The nanobody covered a patch of its target, a glutaredoxin, made of helical surfaces and adjoining loops, where exposed hydrophobic side chains lay among polar and charged ones. All structures and outcomes here were computed rather than measured, with each verdict on binding taken from a predicted interface.

Target sequence: METIDKIKQQIAENTILLYMKGSPKLPSCGFSSQASQALMACGEKFAYVDILQNPDIRAELPKYAQWPTFPQLWVEGELIGGCDIILEMFQKGELQPLIKEAAARNEGDAE

Starting nanobody: QVQLVQSGGGLVQAGGSLRLSCAASVRISSLKLIGWYRQAPGKQRELVADISSTGFTYYADSGKGRFTISRDNAKNTVYLQMNRLKPEDTAVYYCHAVEDYDDENAAWGQGTQVTVSS

Backbone model:
């Protein structure tokens, strides 16, 4: 499977997806730690991809996304942004409603 | 270019405390992220704690509940208070700061040895 096809599949199959350095339990860099912590505080399950364990994705995703840095938050197939946007939305109280509504739509679609 | 000057390490017995300091050459309120990594012999460098420009803190599980990160904006200094130290905390501790949201452009302090004897 081509790397681009893997990325498209991950984004399509996961309602809330975080590309990060490390994992939410053991983040490898500070922006990934900050972003994953904020996302966990929203209280919904999310998928992640550790790009340090996936060097093909680390190389290709910035080009596909037109976003050069990690972490990257993808919700319902759309790039929300990196750490700066995630933290800004979290501080403004905007991240949790976005996440909760996406999770609710996904559960509704399953019905 | 951001310069980071560290102090406060040393030798301490298990159960003891140390406070690490990291003084920045710029206003720390302008840094997007500042914090601490550590590297024990034969291990990979690992994130310990950091604080964002807005004050949002992260603590790795290895130090959560024992370590506290804080800033003094007037002194352009960030502190890591380490309590109830264990031999497993023995490492070189590195201050780390990023001016933008690209951690590949990070500035690093010179490193300070922390040794916890049993």
């Amino acid at each position: 499977m081509e790397t681009i096809d893997k990325i498209k599949q991950q984004i399509a199959e996961n309602t809330i997806l975080l590309y990060m350095k490390g994992s939410p339990k053991l983040p490898s860099c500070g922006f990934s730690s900050q972003a994953s912590q904020a996302l966990m505080a929203c209280g919904e399950k999310f998928a992640y991809v550790d790009i340090l364990q996936n060097p093909d994705i680390r190389a290709e995703l910035p080009k596909y996304a037109q976003w050069p840095t990690f972490p990257q938050l993808w919700v319902e197939g759309e790039l929300i942004g990196g750490c700066d946007i995630i933290l800004e939305m979290f501080q403004k109280g905007e991240l949790q409603p976005l996440i909760k509504e996406a999770a609710a739509r996904n559960e509704g679609d399953a019905e | 270019q951001v310069q980071l000057v560290q102090s406060g390490g040393g030798l301490v017995q298990a159960g003891g405390s140390l406070r690490l300091s990291c003084a920045a050459s710029v206003r720390i309120s302008s840094l997007k992220l500042i914090g601490w990594y550590r590297q024990a012999p034969g291990k990979q460098r690992e994130l310990v704690a950091d604080i964002s420009s807005t004050g949002f803190t992260y603590y790795a599980d290895s130090g959560k509940g024992r370590f506290t990160i804080s800033r003094d904006n007037a002194k352009n200094t960030v502190y890591l208070q380490m309590n109830r130290l264990k031999p497993e905390d023995t490492a070189v501790y590195y201050c780390h700061a990023v001016e933008d949201y690209d951690d590949e452009n990070a500035a690093w302090g010179q490193g300070t040895q922390v040794t916890v004897s049993s």

Residues are numbered sequentially along each chain, not by an antibody scheme, and every mutation was in the nanobody. At the start, CDR1 lay over target Gly30 and Phe31, CDR2 followed the helix bearing target Ser33, Gln34 and Gln37, and CDR3 reached from target Phe31 to Lys21 and Arg58. The starting design served as the initial running best.

## Design 1: Phe56Tyr

Phe56Tyr, in CDR2, was predicted to bind better than the starting design and became the running best. Like phenylalanine, tyrosine lay against target Gln37, Ala38, Leu87 and Phe90 and kept a backbone hydrogen bond to Gln34. The added hydroxyl had no evident partner, so local contacts did not explain the gain, although framework Asp61 formed a new salt bridge with target Lys25.

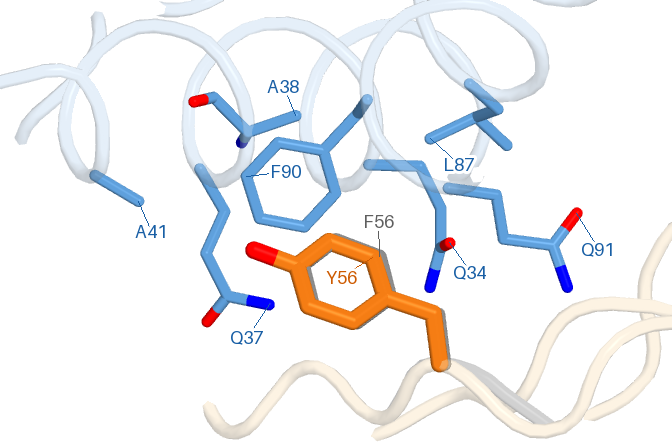
Phe56Tyr near target Gln34, Gln37, Leu87 and Phe90, with the old side chain gray, the new one orange and target residues blue. Throughout, dashed lines are the polar contacts of just the one model drawn; the description keeps to bonds found in a majority of the models.

## Design 2: Tyr58Val and Glu104Ala

Combining Tyr58Val in CDR2 with Glu104Ala in CDR3 lowered predicted affinity sharply, and neither was kept. Tyr58 had covered target Pro27, Ser33 and Gln37, while Glu104 had formed salt bridges with target Lys21 and Arg58. The variant could not be placed reliably on the target. Losing either the ring or the charge could have been responsible.

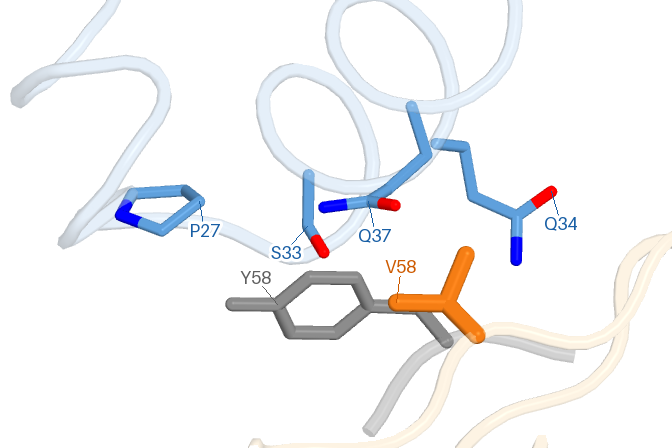
Tyr58Val beside target Pro27, Ser33, Gln34 and Gln37.

## Design 3: Tyr58Trp

With Tyr58Trp, the nanobody was expected to be a much stronger binder, and this became the running best. Tryptophan met the same target residues, Pro27, Ser33 and Gln37, perhaps covering them more fully with its broader ring. In the framework, Leu47 gained contact with target Cys29, while Tyr37 lost its hydrogen bond to the backbone of target Gly30.

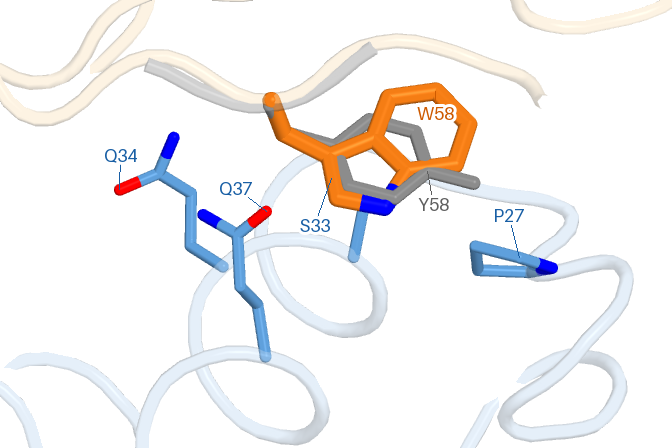
Tyr58Trp with target Pro27, Ser33, Gln34 and Gln37.

## Design 4: Asp50Arg

The CDR2 mutation Asp50Arg was expected to hurt considerably and was discarded. Aspartate had hydrogen-bonded to target Ser33 and Gln34, whereas arginine yielded no dependable model of the complex. A long, positively charged side chain probably could not fit where a short hydrogen-bond acceptor had sat.

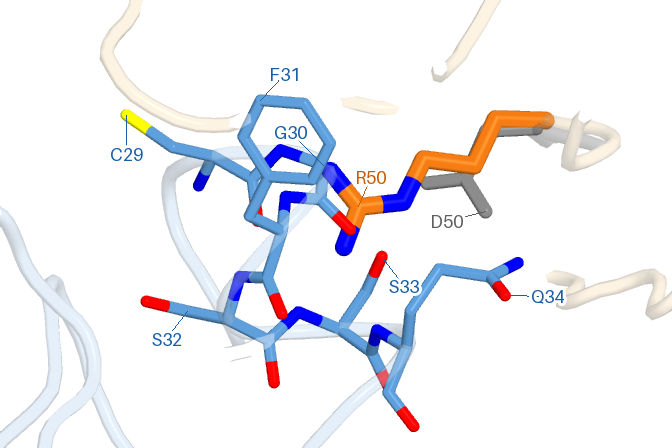
Asp50Arg, laid onto the earlier design's pose, near target Gly30, Ser33 and Gln34.

## Design 5: Leu33Tyr

Leu33Tyr, in CDR1, was predicted to bind far worse, leaving the running best unchanged. Leucine had rested against target Gly30, Phe31 and Gln34. Tyrosine added a hydrogen bond to the Gly30 backbone but lost Gln34. Elsewhere, nanobody Thr54 gained a hydrogen bond to target Gln91, and Glu104 lost its salt bridge to target Lys21. The bulky ring may have shifted the interface at a cost the new bonds could not repay.

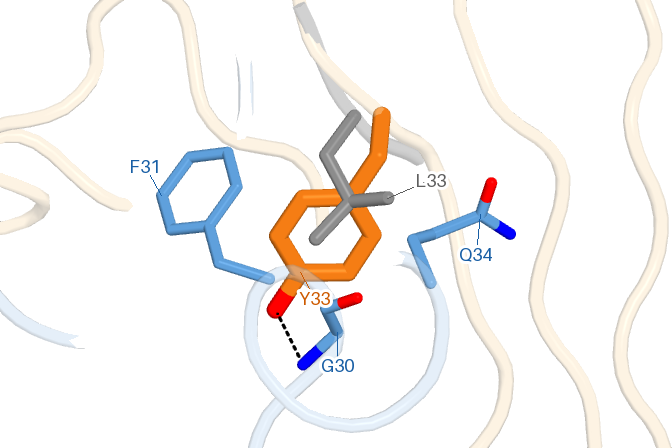
Leu33Tyr beside target Gly30, Phe31 and Gln34.

## Design 6: Asp50Thr and Tyr101Val

Asp50Thr together with Tyr101Val, in CDR3, left predicted affinity about the same and was not adopted. Threonine preserved the hydrogen bonds to target Ser33 and Gln34, suggesting that a small polar group could serve without a charge. Tyr101 had lain against target Phe31, Cys83 and Asp84, whereas valine only grazed Phe31, Thr69 and Asp84. Both mutations seemed tolerated, though opposing effects could have cancelled.

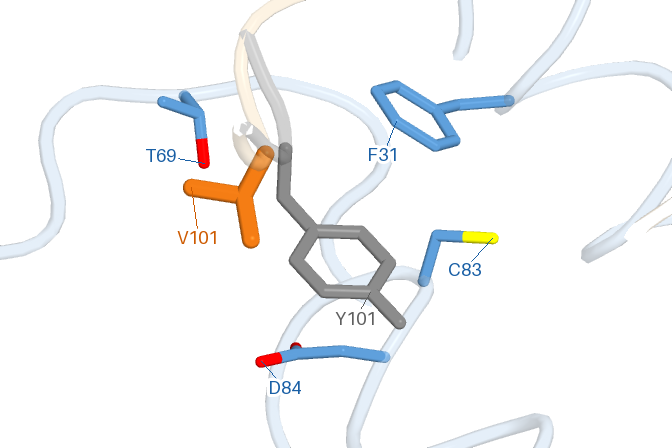
Tyr101Val near target Phe31, Thr69, Cys83 and Asp84.

## Design 7: Leu33Ile and Val98Ser

Leu33Ile and the CDR3 mutation Val98Ser were jointly expected to help, and both entered the running best. Isoleucine retained leucine's contacts with target Gly30, Phe31 and Gln34, and serine, like valine, touched Phe31. Nanobody Leu47 now reached target Pro27, Ser52 reached target Gln34, and Tyr56 exchanged target Gln37, Ala38 and Leu87 for Gln91. This resettling may have produced the gain, which could not be assigned to either mutation alone.

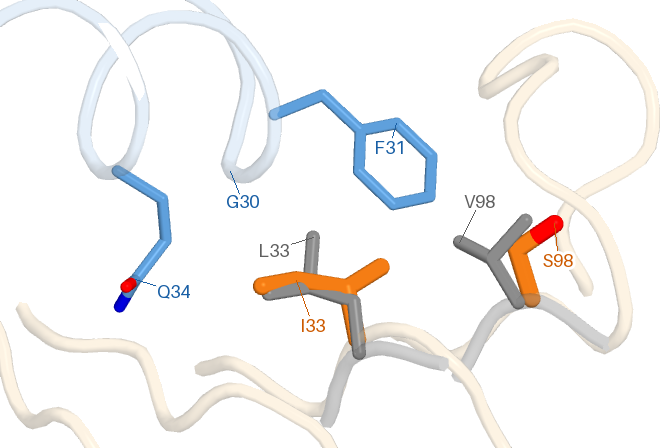
Leu33Ile and Val98Ser around target Gly30, Phe31 and Gln34.

## Design 8: Trp58His

Predicted affinity was far lower with Trp58His, which was dropped. Tryptophan had spanned target Pro27, Ser33 and Gln37, but the histidine variant had no trustworthy bound arrangement. Although aromatic, histidine is smaller and more polar, and it probably offered too little surface to the proline and the neighboring helix.

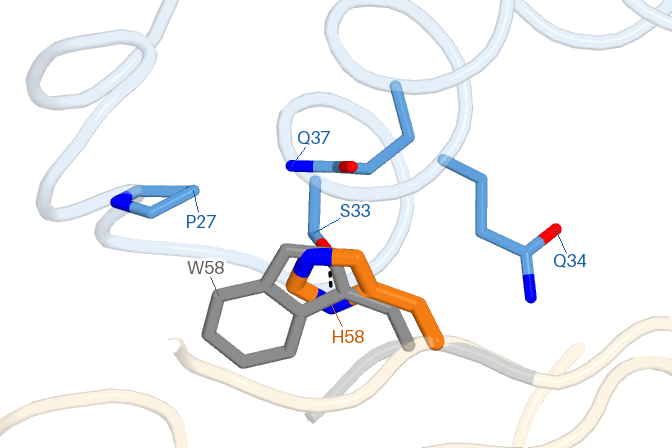
Trp58His alongside target Pro27, Ser33, Gln34 and Gln37.

## Design 9: Asp50His

Asp50His was expected to give a much weaker binder and was not kept. Histidine still hydrogen-bonded to target Ser33 and touched Gly30 and Gln34, but aspartate's hydrogen bond to Gln34 was gone. Nanobody Ile33 and Ser52 also lost target Gln34, and Leu47 lost target Pro27. As with arginine, the larger side chain seemed to crowd this site.

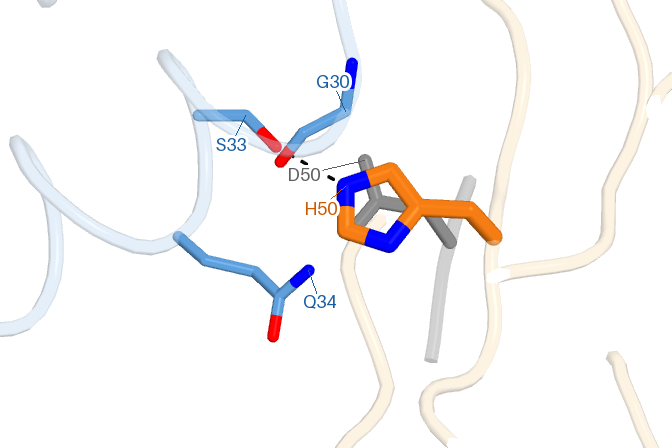
Asp50His with target Gly30, Ser33 and Gln34.

## Design 10: Ile33Val

The Ile33Val design was predicted to bind about as well as the running best, which stood. Valine reached the same target residues, Gly30, Phe31 and Gln34. Surrounding contacts shifted: nanobody Lys32 left target Phe31, and Tyr37 moved its hydrogen bond from the backbone of target Ser28 to that of Gly30. A smaller branched aliphatic side chain apparently sufficed.

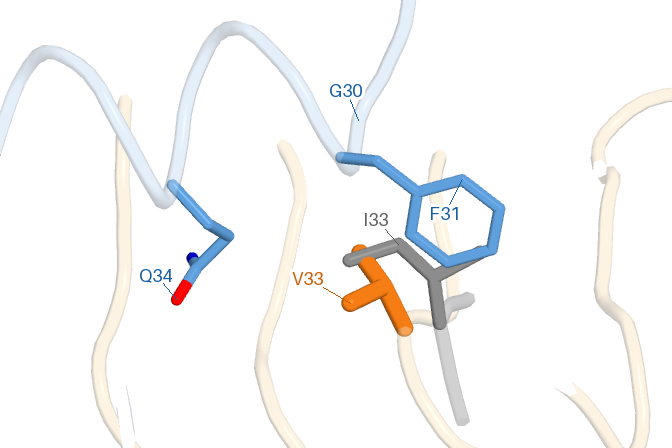
Ile33Val near target Gly30, Phe31 and Gln34.

## Design 11: Tyr101Gly

Tyr101Gly lowered predicted affinity and was set aside. In place of tyrosine's contacts with target Phe31, Cys83 and Asp84, glycine merely brushed Phe31, Thr69 and Phe70. A new salt bridge from nanobody Lys32 to target Asp84 did not compensate. Since valine had seemed acceptable with little contact, the penalty may have reflected a more flexible CDR3 as well as lost surface.

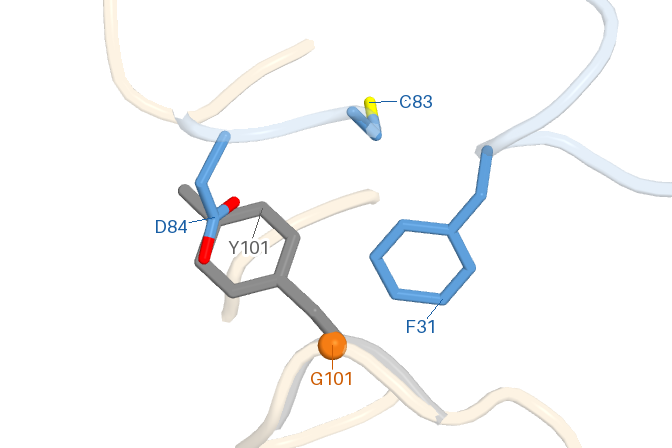
Tyr101Gly beside target Phe31, Cys83 and Asp84.

## Design 12: Tyr56Arg and Asp103Ile

Tyr56Arg, paired with Asp103Ile in CDR3, was predicted to bind far worse, and neither went forward. Tyr56 had contacted target Phe90 and Gln91, with a backbone hydrogen bond to Gln34. Asp103 had lain against target Cys29 and Phe31 and formed a salt bridge with Lys21. The resulting complex was too uncertain to interpret, and either placing a charge by a hydrophobic patch or removing the acid could have been costly.

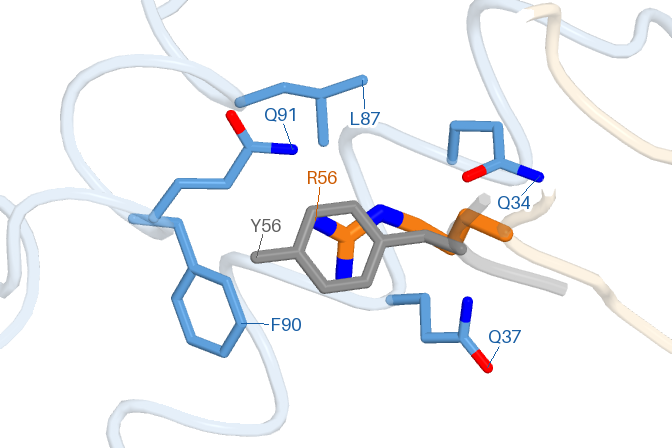
Tyr56Arg near target Gln34, Gln37, Leu87, Phe90 and Gln91.

## Design 13: Trp58Gln

Trp58Gln was expected to hurt substantially, so tryptophan stayed. Glutamine hydrogen-bonded to target Ser33 and touched Gln34 and Gln37, but it gave up Pro27, as did nanobody Leu47. A polar link to the helix appeared to be a poor substitute for a broad ring over the proline.

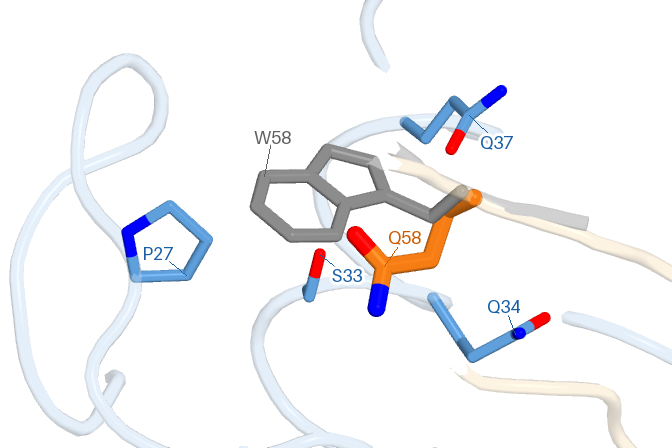
Trp58Gln with target Pro27, Ser33, Gln34 and Gln37.

## Design 14: Ser98Thr and Asp103Tyr

A design carrying Ser98Thr and Asp103Tyr had much lower predicted affinity and was rejected. Threonine kept serine's contact with target Phe31. Tyrosine also touched Phe31, but lost aspartate's contact with target Cys29 and its salt bridge to Lys21. The missing charge was the likelier cause, as both valine and serine had been accommodated at position 98, although neither mutation was tested alone.

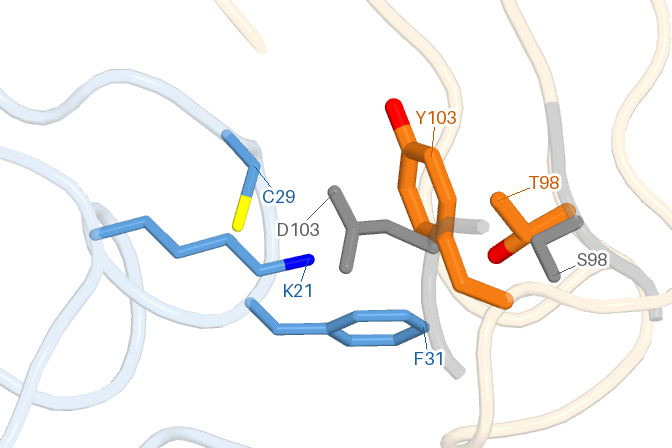
Asp103Tyr and Ser98Thr near target Lys21, Cys29 and Phe31.

## Design 15: Trp58Tyr

Restoring the original residue with Trp58Tyr left predicted affinity essentially unchanged, and the running best kept tryptophan. Both rings covered target Pro27, Ser33 and Gln37, while nanobody Tyr56 returned from target Gln91 to Gln37 and Ala38. The contacts did not explain why the large difference of design 3 had vanished. Tryptophan's advantage may have depended on positions 33 and 98, which had since changed.

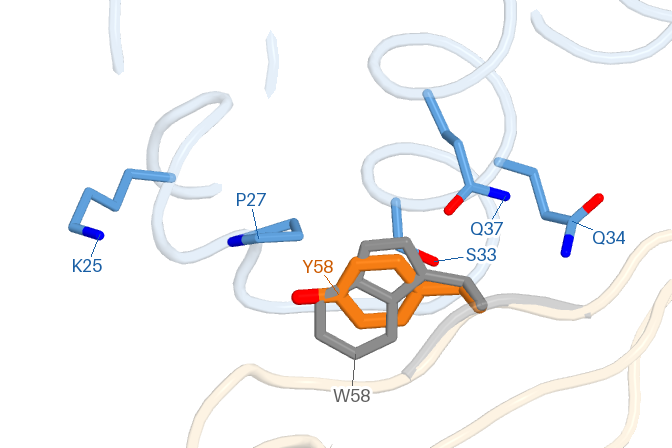
Trp58Tyr beside target Lys25, Pro27, Ser33 and Gln37.

## Design 16: Ile33Tyr

With Ile33Tyr, the nanobody was expected to be a far weaker binder, and isoleucine was retained. Isoleucine had fitted against target Gly30, Phe31 and Gln34, whereas tyrosine left the binding geometry unresolved. Together with design 5, this suggested too little room for a large ring.

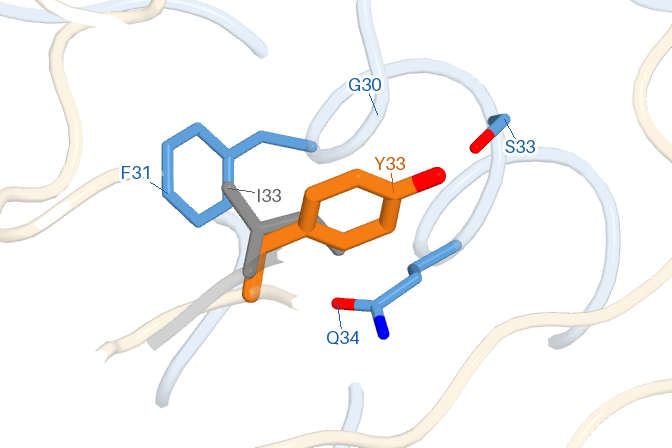
Ile33Tyr near target Gly30, Phe31, Ser33 and Gln34.

## Design 17: Trp58Ile and Glu104Tyr

Trp58Ile plus Glu104Tyr was predicted to bind much worse, and both were discarded. The mutations removed the ring over target Pro27, Ser33 and Gln37 and the acid paired with target Lys21 and Arg58, and no credible complex emerged. Other replacements at position 58 had been enough for a large predicted loss, so the importance of Glu104 remained uncertain.

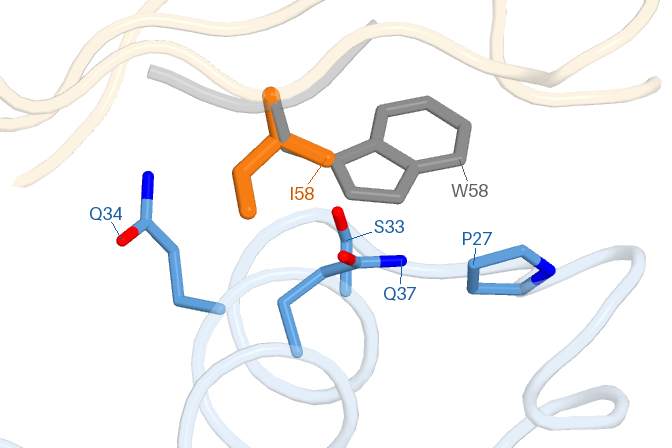
Trp58Ile with target Pro27, Ser33, Gln34 and Gln37.

## Design 18: Asp100Glu

Asp100Glu, in CDR3, was expected neither to help nor to hurt and was not carried forward. Both acids made only glancing contact with target Phe31. Lengthening a peripheral side chain while keeping its charge presumably changed little at the interface.

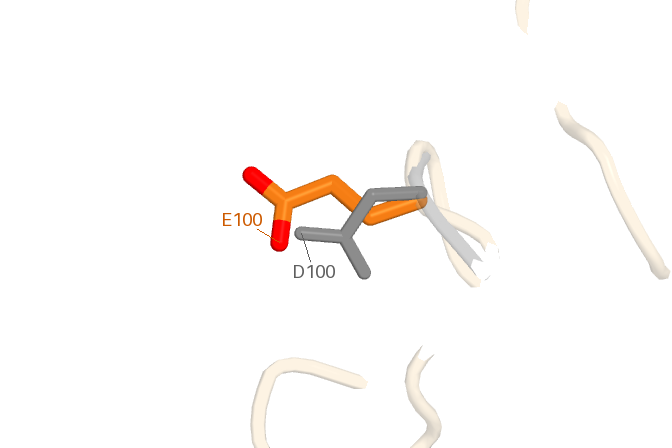
Asp100Glu, with no target residue close enough to be drawn.

## Design 19: Tyr101Leu

Predicted affinity with Tyr101Leu was similar to that of the running best, which stayed in place. Leucine kept tyrosine's contacts with target Phe31 and Asp84 but not Cys83, and nanobody Ser52 lost target Gln34. A hydrophobic side chain therefore seemed adequate here without an aromatic ring.

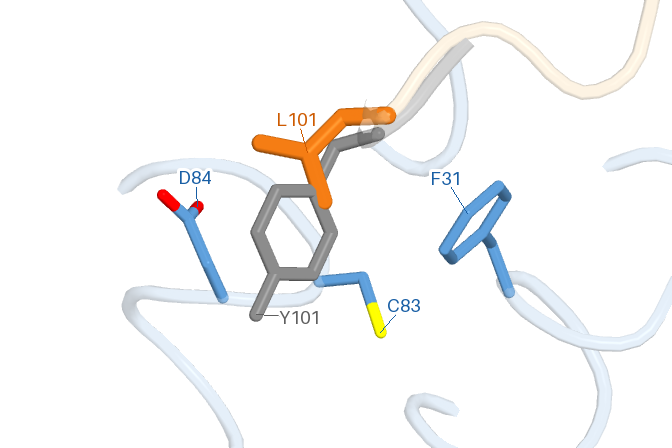
Tyr101Leu beside target Phe31, Cys83 and Asp84.

## The resulting design and the target's preferences

Design 7 was the best overall, carrying Leu33Ile, Phe56Tyr, Tyr58Trp and Val98Ser. It was predicted to bind far better than the starting nanobody, and its interface was modelled with confidence.

Final nanobody: QVQLVQSGGGLVQAGGSLRLSCAASVRISSLKIIGWYRQAPGKQRELVADISSTGYTWYADSGKGRFTISRDNAKNTVYLQMNRLKPEDTAVYYCHASEDYDDENAAWGQGTQVTVSS

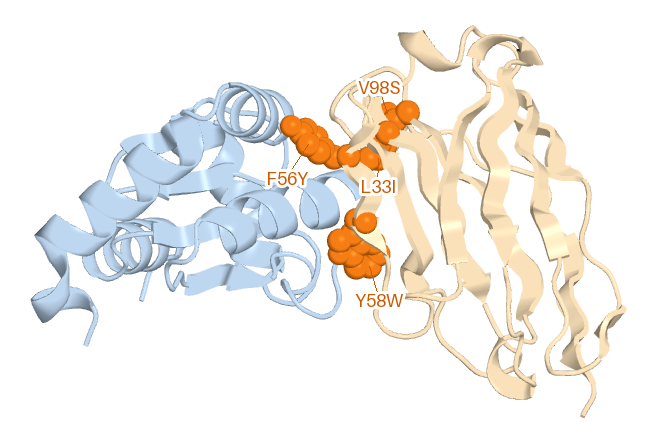
The whole final complex, with the target pale blue, the nanobody pale orange and side chains that differ from the start as orange spheres.

The predictions most clearly favored three features in the binder: a large aromatic residue, tryptophan or tyrosine, at position 58 over target Pro27, Ser33 and Gln37; a small hydrogen-bonding residue at position 50 facing target Ser33 and Gln34; and a branched aliphatic residue at position 33 against target Gly30 and Phe31. They disfavored histidine or glutamine at 58, arginine or histidine at 50, and tyrosine at 33.

Near target Phe90, the predictions preferred tyrosine to phenylalanine at binder position 56. They also supported keeping binder Asp103 and Glu104 opposite target Lys21 and, for Glu104, Arg58, though these acids were only ever replaced alongside other mutations. Around target Phe31 they allowed more freedom: binder position 98 accommodated serine or valine, position 100 took either acid, and position 101 accepted tyrosine, leucine and probably valine, while glycine there was predicted to weaken binding.